# A three-helix minibinder at the hydrophobic surface of a DUF2505 protein

A phenylalanine on one of the target's helices is the only aromatic residue of this binding site, which is otherwise rich in aliphatic side chains and prolines, with a few charges among them. The target is a DUF2505 domain-containing protein from a Desulfobacteraceae bacterium, and the binder is a 63-residue minibinder. All structures and outcomes described here are computed, and none is measured.

Target sequence: MNHRQNRKESIAMKFTITHAYDTDTETLFKVVTDPSYLVKKFEATGAKNIQILECGPDGSGFVIRSQMDIPAKPPELLKKFIKAMNAVVAEDTWQSFDKELKTGVFEIDIKGMPITMTGFLTLRPTKKGCEYIIETEARCSIPIVGGKILSIVERDTRDNQKVDYEFTRSYLKNL

Starting binder: QNFFIILLIVAIFRKAQKNGAAEKVFRELEKIVEKFDDDFDEETEERLERALIRLLESVLKRQ

Predicted complex (target, then binder):
Amino acid sequence: MNHRQNRKESIAMKFTITHAYDTDTETLFKVVTDPSYLVKKFEATGAKNIQILECGPDGSGFVIRSQMDIPAKPPELLKKFIKAMNAVVAEDTWQSFDKELKTGVFEIDIKGMPITMTGFLTLRPTKKGCEYIIETEARCSIPIVGGKILSIVERDTRDNQKVDYEFTRSYLKNL
Amino acid sequence: QNFFIILLIVAIFRKAQKNGAAEKVFRELEKIVEKFDDDFDEETEERLERALIRLLESVLKRQ
């Protein structure tokens, strides 16, 4: 279906994060699709009230749907206007995972925010193990300052992914 | 964590839009965010936060 409603009202920014692991793609896939790992990983990045709503085969794919709260600490005067707990729903859909190369898509919805994050997931074999590649497209519908918001979103994402990476490397060492 | 800064910017935008003082507040918000490069150290983050908090308080007092 043709549509024209999104082309001019928001801006987009794309960025890619790549993490190298010493394990093969099958081992990493089993870890990153395990609910116990997911809860601990989200905890490591600071999320609260974590719920793994779905984690398993769905048709020919594998779906992970997670819900959590991202805390903020607004000053007392601003607590009426800025929520202390900010709900997030994340959905990963692995579309191809029978082979060593594994691919999927993701969506992240921060409830009530004018920001959407979507993209692609790839687990790729390497000579030393594997790479986990996350290609993100972030969109913001706020005019004038949307571009600066998205650059701060990228920075926040990279900071959280650094924590994710260090946690996951440690987790893999202790299997 | 940069998430609080994002929340501040969104809150300022929405409150200004609701209060009808939108153009002036958007220009002030733009000036604040453009003054800070994407390379945030902790001191820069604190300065940005303080500037955004002051702007939000100003917007809230215009009611």

Each trial applies one or more replacements to the parent, the best design so far, and is compared with it. Replacements are always in the binder, and residues numbered 70 or higher always belong to the target.

## Around target K148 and M113

Trial 1 combines V33D and F36Y in helix 2, where V33 rests against target K148 and the backbone of F36 hydrogen-bonds to it. Predicted affinity falls steeply. Y36 keeps the backbone bond, and D33 forms a salt bridge with K148 but also lies against V145. Placing a carboxylate on that nonpolar surface may cost more than the bridge returns.

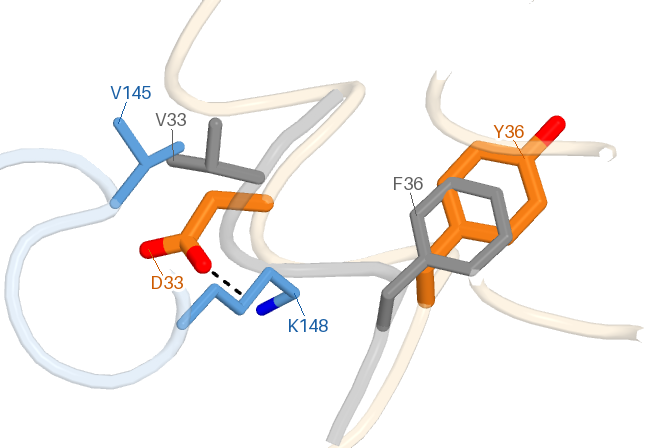
V33D and F36Y near target V145 and K148, with the old binder laid onto the new pose; old side chains are gray, new ones orange and target residues blue. These views use one predicted model apiece and draw its polar contacts as dashes; the discussion ignores those that don't recur across predictions.

Trial 2 makes N2A, L7V and D38Q. N2 hydrogen-bonds to R155 and D159, L7 sits against I82, N86 and M113, and loop residue D38 only grazes the target. The variant scores about level with the parent. A2 retains contact with D156 alone, V7 just reaches its neighbors, and Q38 has no stable partner. Neither the hydrogen bonds of N2 nor the full length of L7 appears essential.

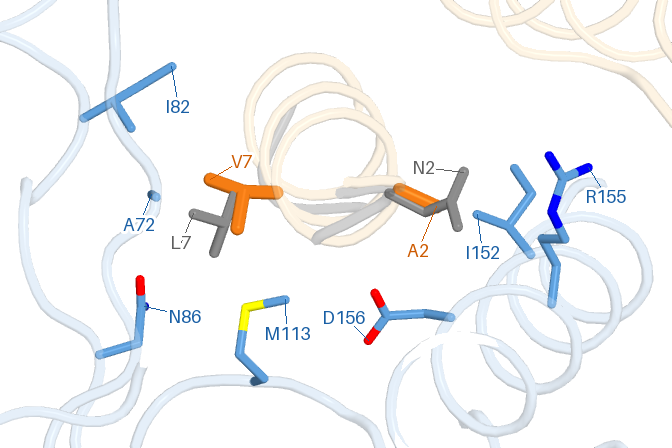
L7V and N2A with target I82, N86, M113, R155 and D156.

Trial 3 pairs L7E with L8M, replacing neighboring helix 1 leucines that both touch I82. It underperforms badly in silico. E7 hydrogen-bonds to N86, and M8 turns to L78. The glutamate still lies between I82 and M113, so a poorly solvated charge is a plausible cause, although the methionine may contribute.

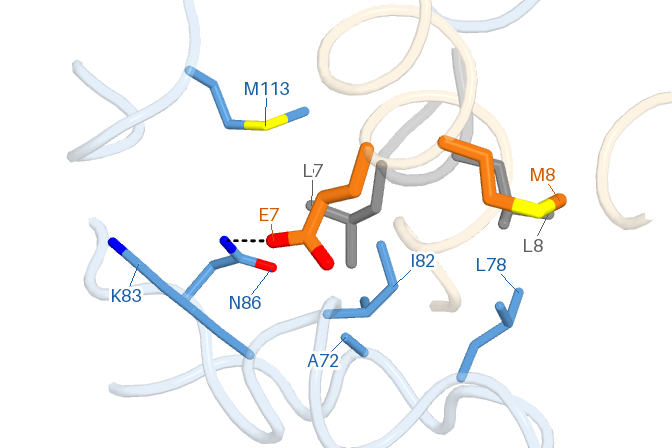
L7E and L8M with target L78, I82, N86 and M113.

## The target's F81 helix and I144 loop

Trial 4 tests L56N alone, at a helix 3 leucine that covers L78 and I82. The design is far less likely to bind, by the model. N56 loses both contacts and meets F81 instead. A short, polar amide is presumably a poor cover for this hydrophobic patch.

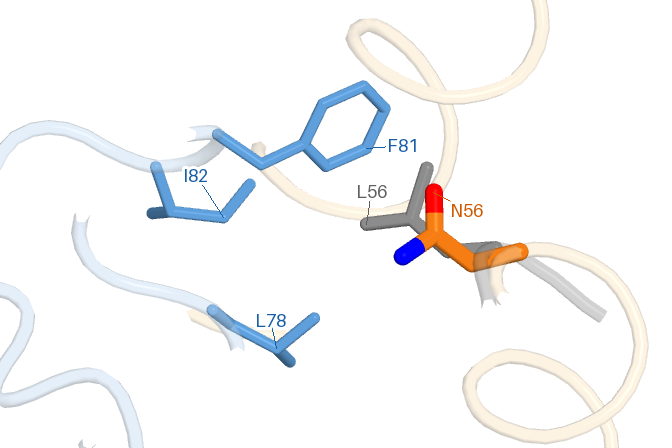
L56N with target L78, F81 and I82.

Trial 5 joins I5V, at a contact with I152, to V33D beside K148. It comes out far behind in the prediction. V5 still reaches I152, while D33 makes its salt bridge and adds a hydrogen bond to the V145 backbone. Aspartate is common to this trial and the first, which suggests that polar bonds cannot stand in for nonpolar contact at position 33.

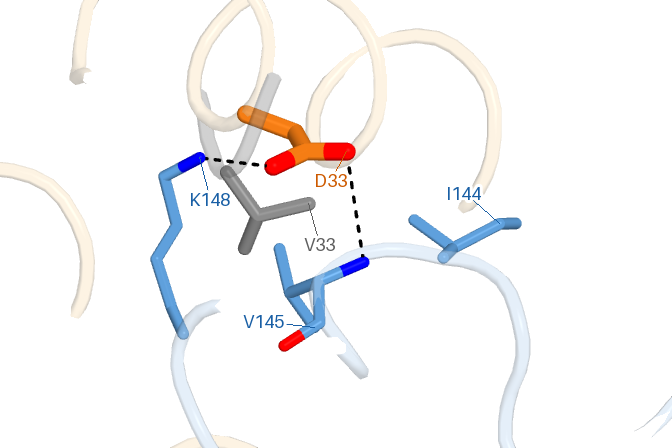
V33D with target I144, V145 and K148, the old binder laid onto the new pose.

In trial 6, L60E replaces a helix 3 leucine that leans on F81. Predicted affinity is essentially unchanged. E60 also touches the ring, probably through its methylene groups, and this position may be exposed enough to leave the charge in water.

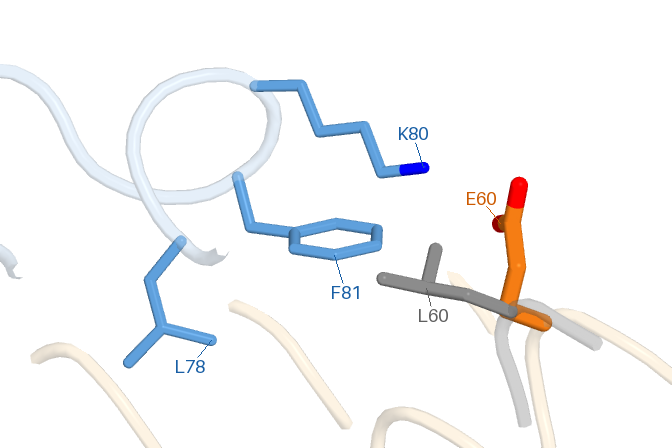
L60E with target L78, K80 and F81.

Trial 7 introduces V10S, F13Y and E57P. V10 contacts M113, P114 and I142, F13 lies on I142 and P143, and E57 brushes L77 and L78. The variant scores below the parent. S10 keeps only P114, Y13 extends to I144, and P57 makes no lasting contact. Lost hydrophobic surface at position 10 and a proline inside helix 3 are both credible explanations.

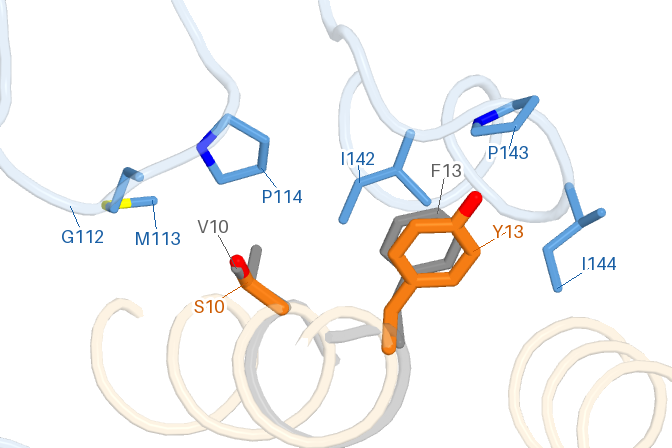
V10S and F13Y with target M113, P114, I142, P143 and I144.

Trial 8 makes the single replacement F26L, where the helix 2 ring touches I144. Predicted affinity rises, and this design becomes the parent. L26 contacts both P143 and I144, and binder R27 now reaches I144 too. The smaller side chain may let helix 2 fit more closely around the loop.

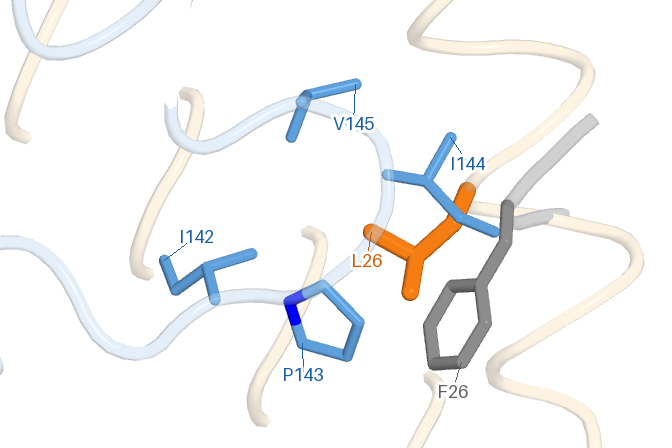
F26L with target I142, P143, I144 and V145.

## The binding face of helix 1

Trial 9 adds a hydroxyl, through F4Y, to a ring that rests on P74 and I82. The prediction hardly moves. Y4 keeps those contacts and touches P75, so either ring seems to suit this proline-rich loop.

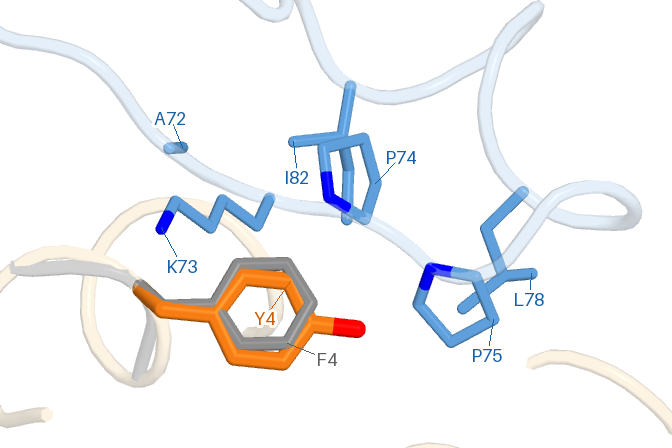
F4Y with target P74, P75 and I82.

Trial 10 combines Q1L and F3Y. Q1 hydrogen-bonds to the P71 backbone, and F3 nestles against I70, N86 and I110. The pair scores far below the parent. L1 trades the hydrogen bond for contact with D156, Y3 keeps the same neighbors, and N2 loses its hold on the target. A hydroxyl may be unwelcome among the isoleucines, but its effect cannot be separated from that of Q1L.

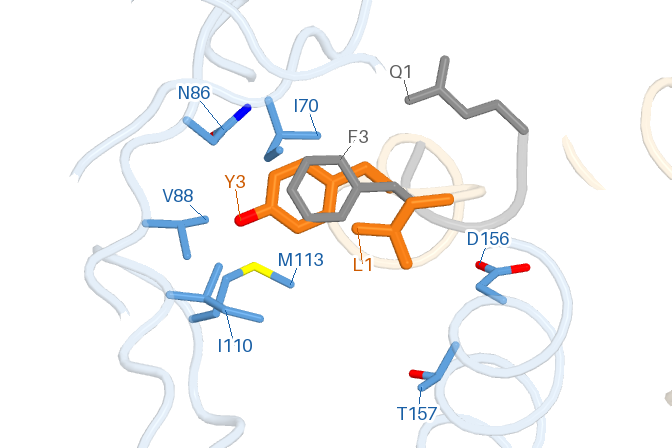
F3Y and Q1L with target I70, N86, I110 and D156.

Trial 11 makes F13D, at the ring over I142 and P143, and E23D, at a marginal contact with I144. The design underperforms in silico. D13 gains a salt bridge to the target's R7 but gives up P143, while D23 remains peripheral. The loss of a broad nonpolar side chain is the likelier cause.

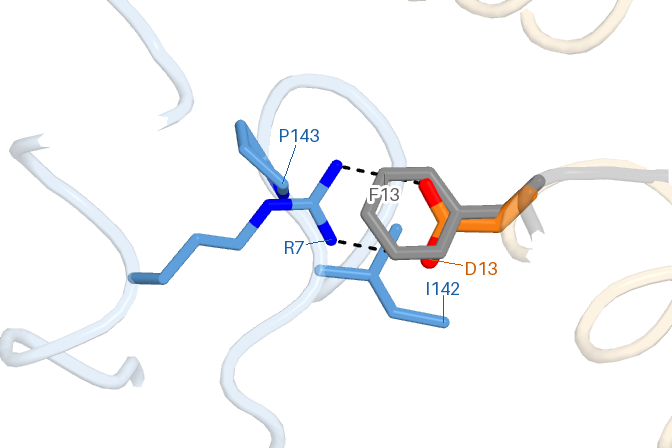
F13D with target R7, I142 and P143.

Trial 12 enlarges the residues that touch I149 and K148, with I9F and V33I respectively. It draws level with the parent in the prediction. F9 adds I152 and I33 adds V145. The surface apparently accepts the extra hydrophobic bulk without rewarding it.

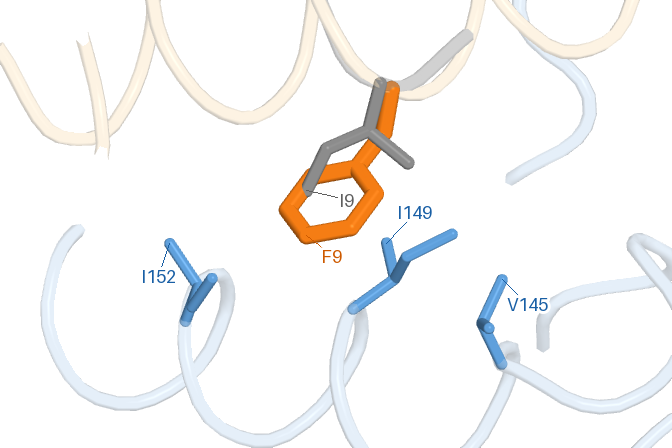
I9F with target V145, I149 and I152.

Trial 13 brings together L7N, I9M and F36S. L7 lies against I82, N86 and M113, I9 touches I149, and F36 has no persistent contact in this parent. Predicted affinity drops sharply. M9 retains I149, while N7 and S36 hydrogen-bond to N86 and K148 respectively. As with glutamate, a polar group between I82 and M113 is suspect, though the other replacements may share the cost.

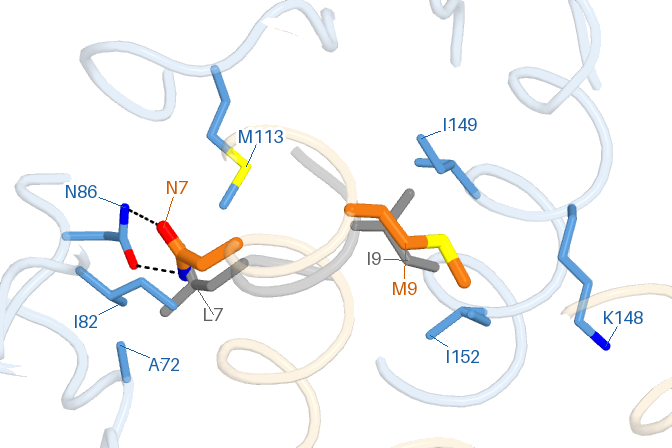
L7N and I9M with target I82, N86, M113 and I149.

In trial 14, V10G removes the side chain that covers M113 and P114. The design is less likely to bind, by the model. G10 scarcely reaches M113, and L7 loses that residue as well. Together with the serine variant, this points to a need for nonpolar bulk here, although glycine may also weaken the helix.

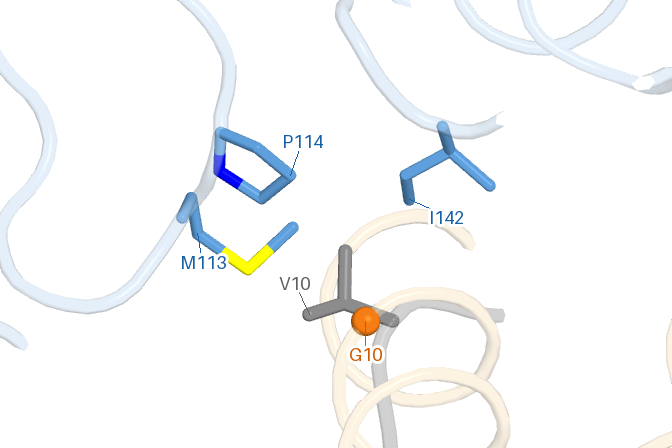
V10G with target M113, P114 and I142.

## Helix 1 and its neighboring helices

Trial 15 applies L7F, between I82, N86 and M113, and V33Q, next to K148. It falls far behind in the prediction. The model cannot place the binder with confidence, so no contacts explain the result. Crowding by the ring and polarity at position 33 are both possible.

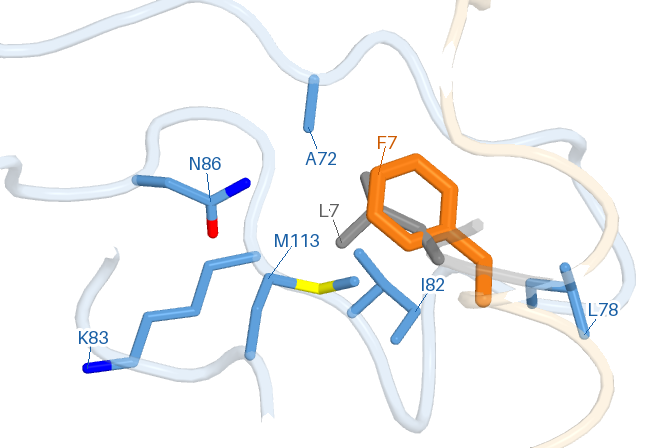
L7F with target A72, I82, N86 and M113.

Trial 16 shortens the same leucine with L7V and adds L56F, at a residue that now touches only L78. The variant outperforms the parent in silico, and both replacements are carried forward. F56 spans L78, F81 and I82, V7 contacts A72 and M113, and binder F3 and F4 also reach A72. Since L7V was part of a neutral trial earlier, broader coverage by F56 is an attractive explanation, but neither replacement is tested alone.

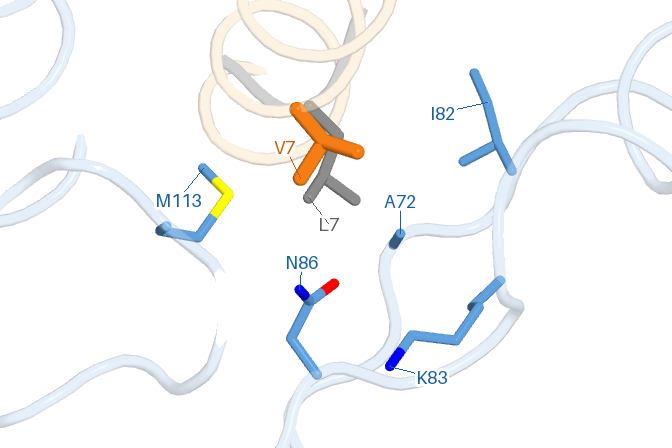
L7V with target A72, I82, N86 and M113.

Trial 17 makes N2A and R14Q. N2 hydrogen-bonds to R155 and D159, and R14 to the G112 backbone. The design is about as likely to bind as the parent, by the model. A2 touches only D156, and Q14 preserves the bond to G112, which seems not to require a charge.

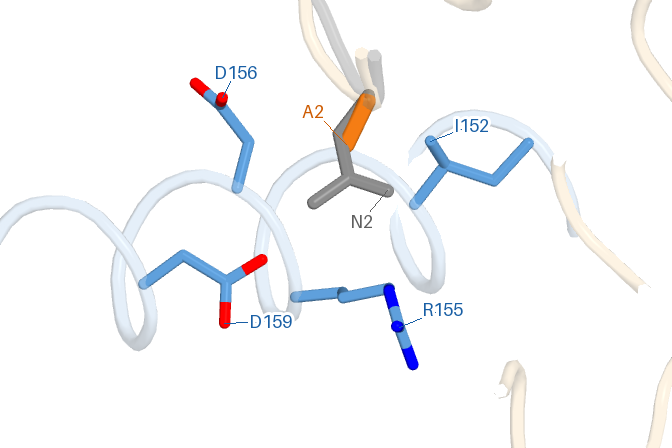
N2A with target R155, D156 and D159.

Trial 18 pairs N2A with R14Y at those same hydrogen-bonding positions. Predicted affinity holds steady. Y14 bonds to the G112 backbone and also rests on P114, while A2 again keeps only D156. Both positions appear permissive.

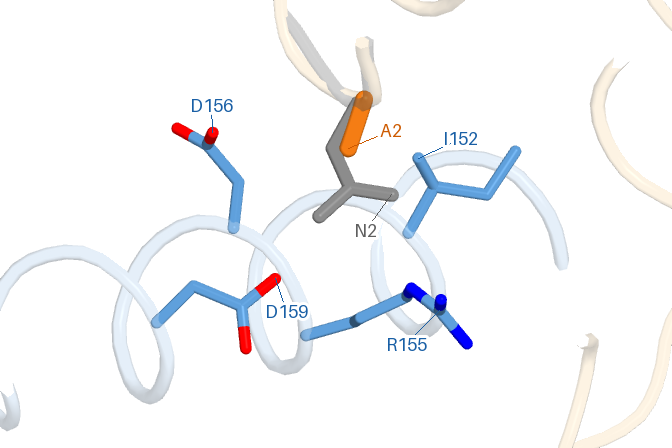
N2A with target I152, R155, D156 and D159.

Trial 19 combines E30D, V33L and E57L. E30 touches I144, V33 touches K148, and E57 skims L77. The design comes out ahead in the prediction and becomes the parent. D30 contacts I144 and V145 and forms a salt bridge with K148, L33 covers V145 and K148, and L57 settles against L77. No replacement can be credited singly, but this arrangement plausibly pairs the lysine's charge while keeping position 33 nonpolar.

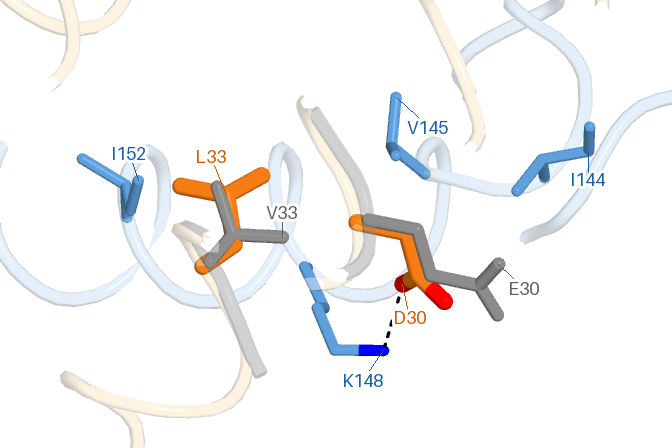
E30D and V33L with target I144, V145 and K148.

## The interface as a whole

The design from trial 19 is the best overall, carrying L7V, F26L, E30D, V33L, L56F and E57L. It scores far above the starting binder, and its predicted interface is confident.

Final binder: QNFFIIVLIVAIFRKAQKNGAAEKVLRELDKILEKFDDDFDEETEERLERALIRLFLSVLKRQ

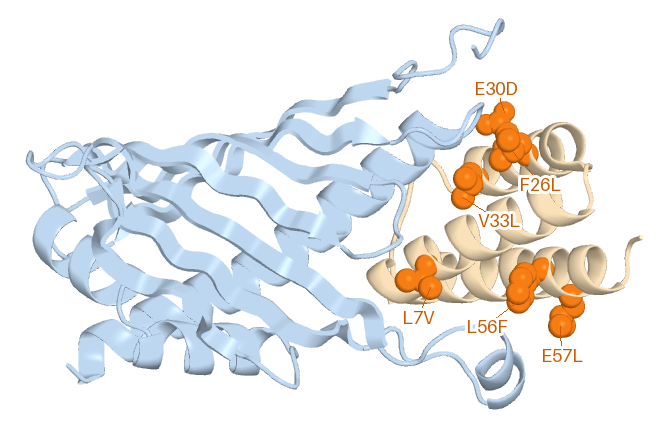
The final complex, with the target pale blue, the binder pale orange and side chains that differ from the start as orange spheres.

The predictions favor a largely hydrophobic binding face. On helix 1, they favor phenylalanine at position 3 against I70, an aromatic ring at 4 by the prolines, a modest aliphatic residue at 7, and nonpolar side chains at 10 and 13 over M113, P114, I142 and P143. On helix 2, they favor leucine at 26 beside I144 and an aliphatic residue at 33, with the acidic partner for K148 at 30. On helix 3, they favor a large hydrophobe at 56 across L78, F81 and I82, accompanied in the best design by leucine at 57. Positions 2, 14 and 60 tolerate the alternatives tried.

The computed results argue against polar residues at 7, 33 and 56, against stripping nonpolar bulk from 10 or 13, and more tentatively against a ring at 7 or tyrosine at 3. Several of these rest on combined replacements, but the pattern recurs: a new hydrogen bond or salt bridge does not raise predicted affinity when it comes at the expense of a hydrophobic side chain in the heart of the interface.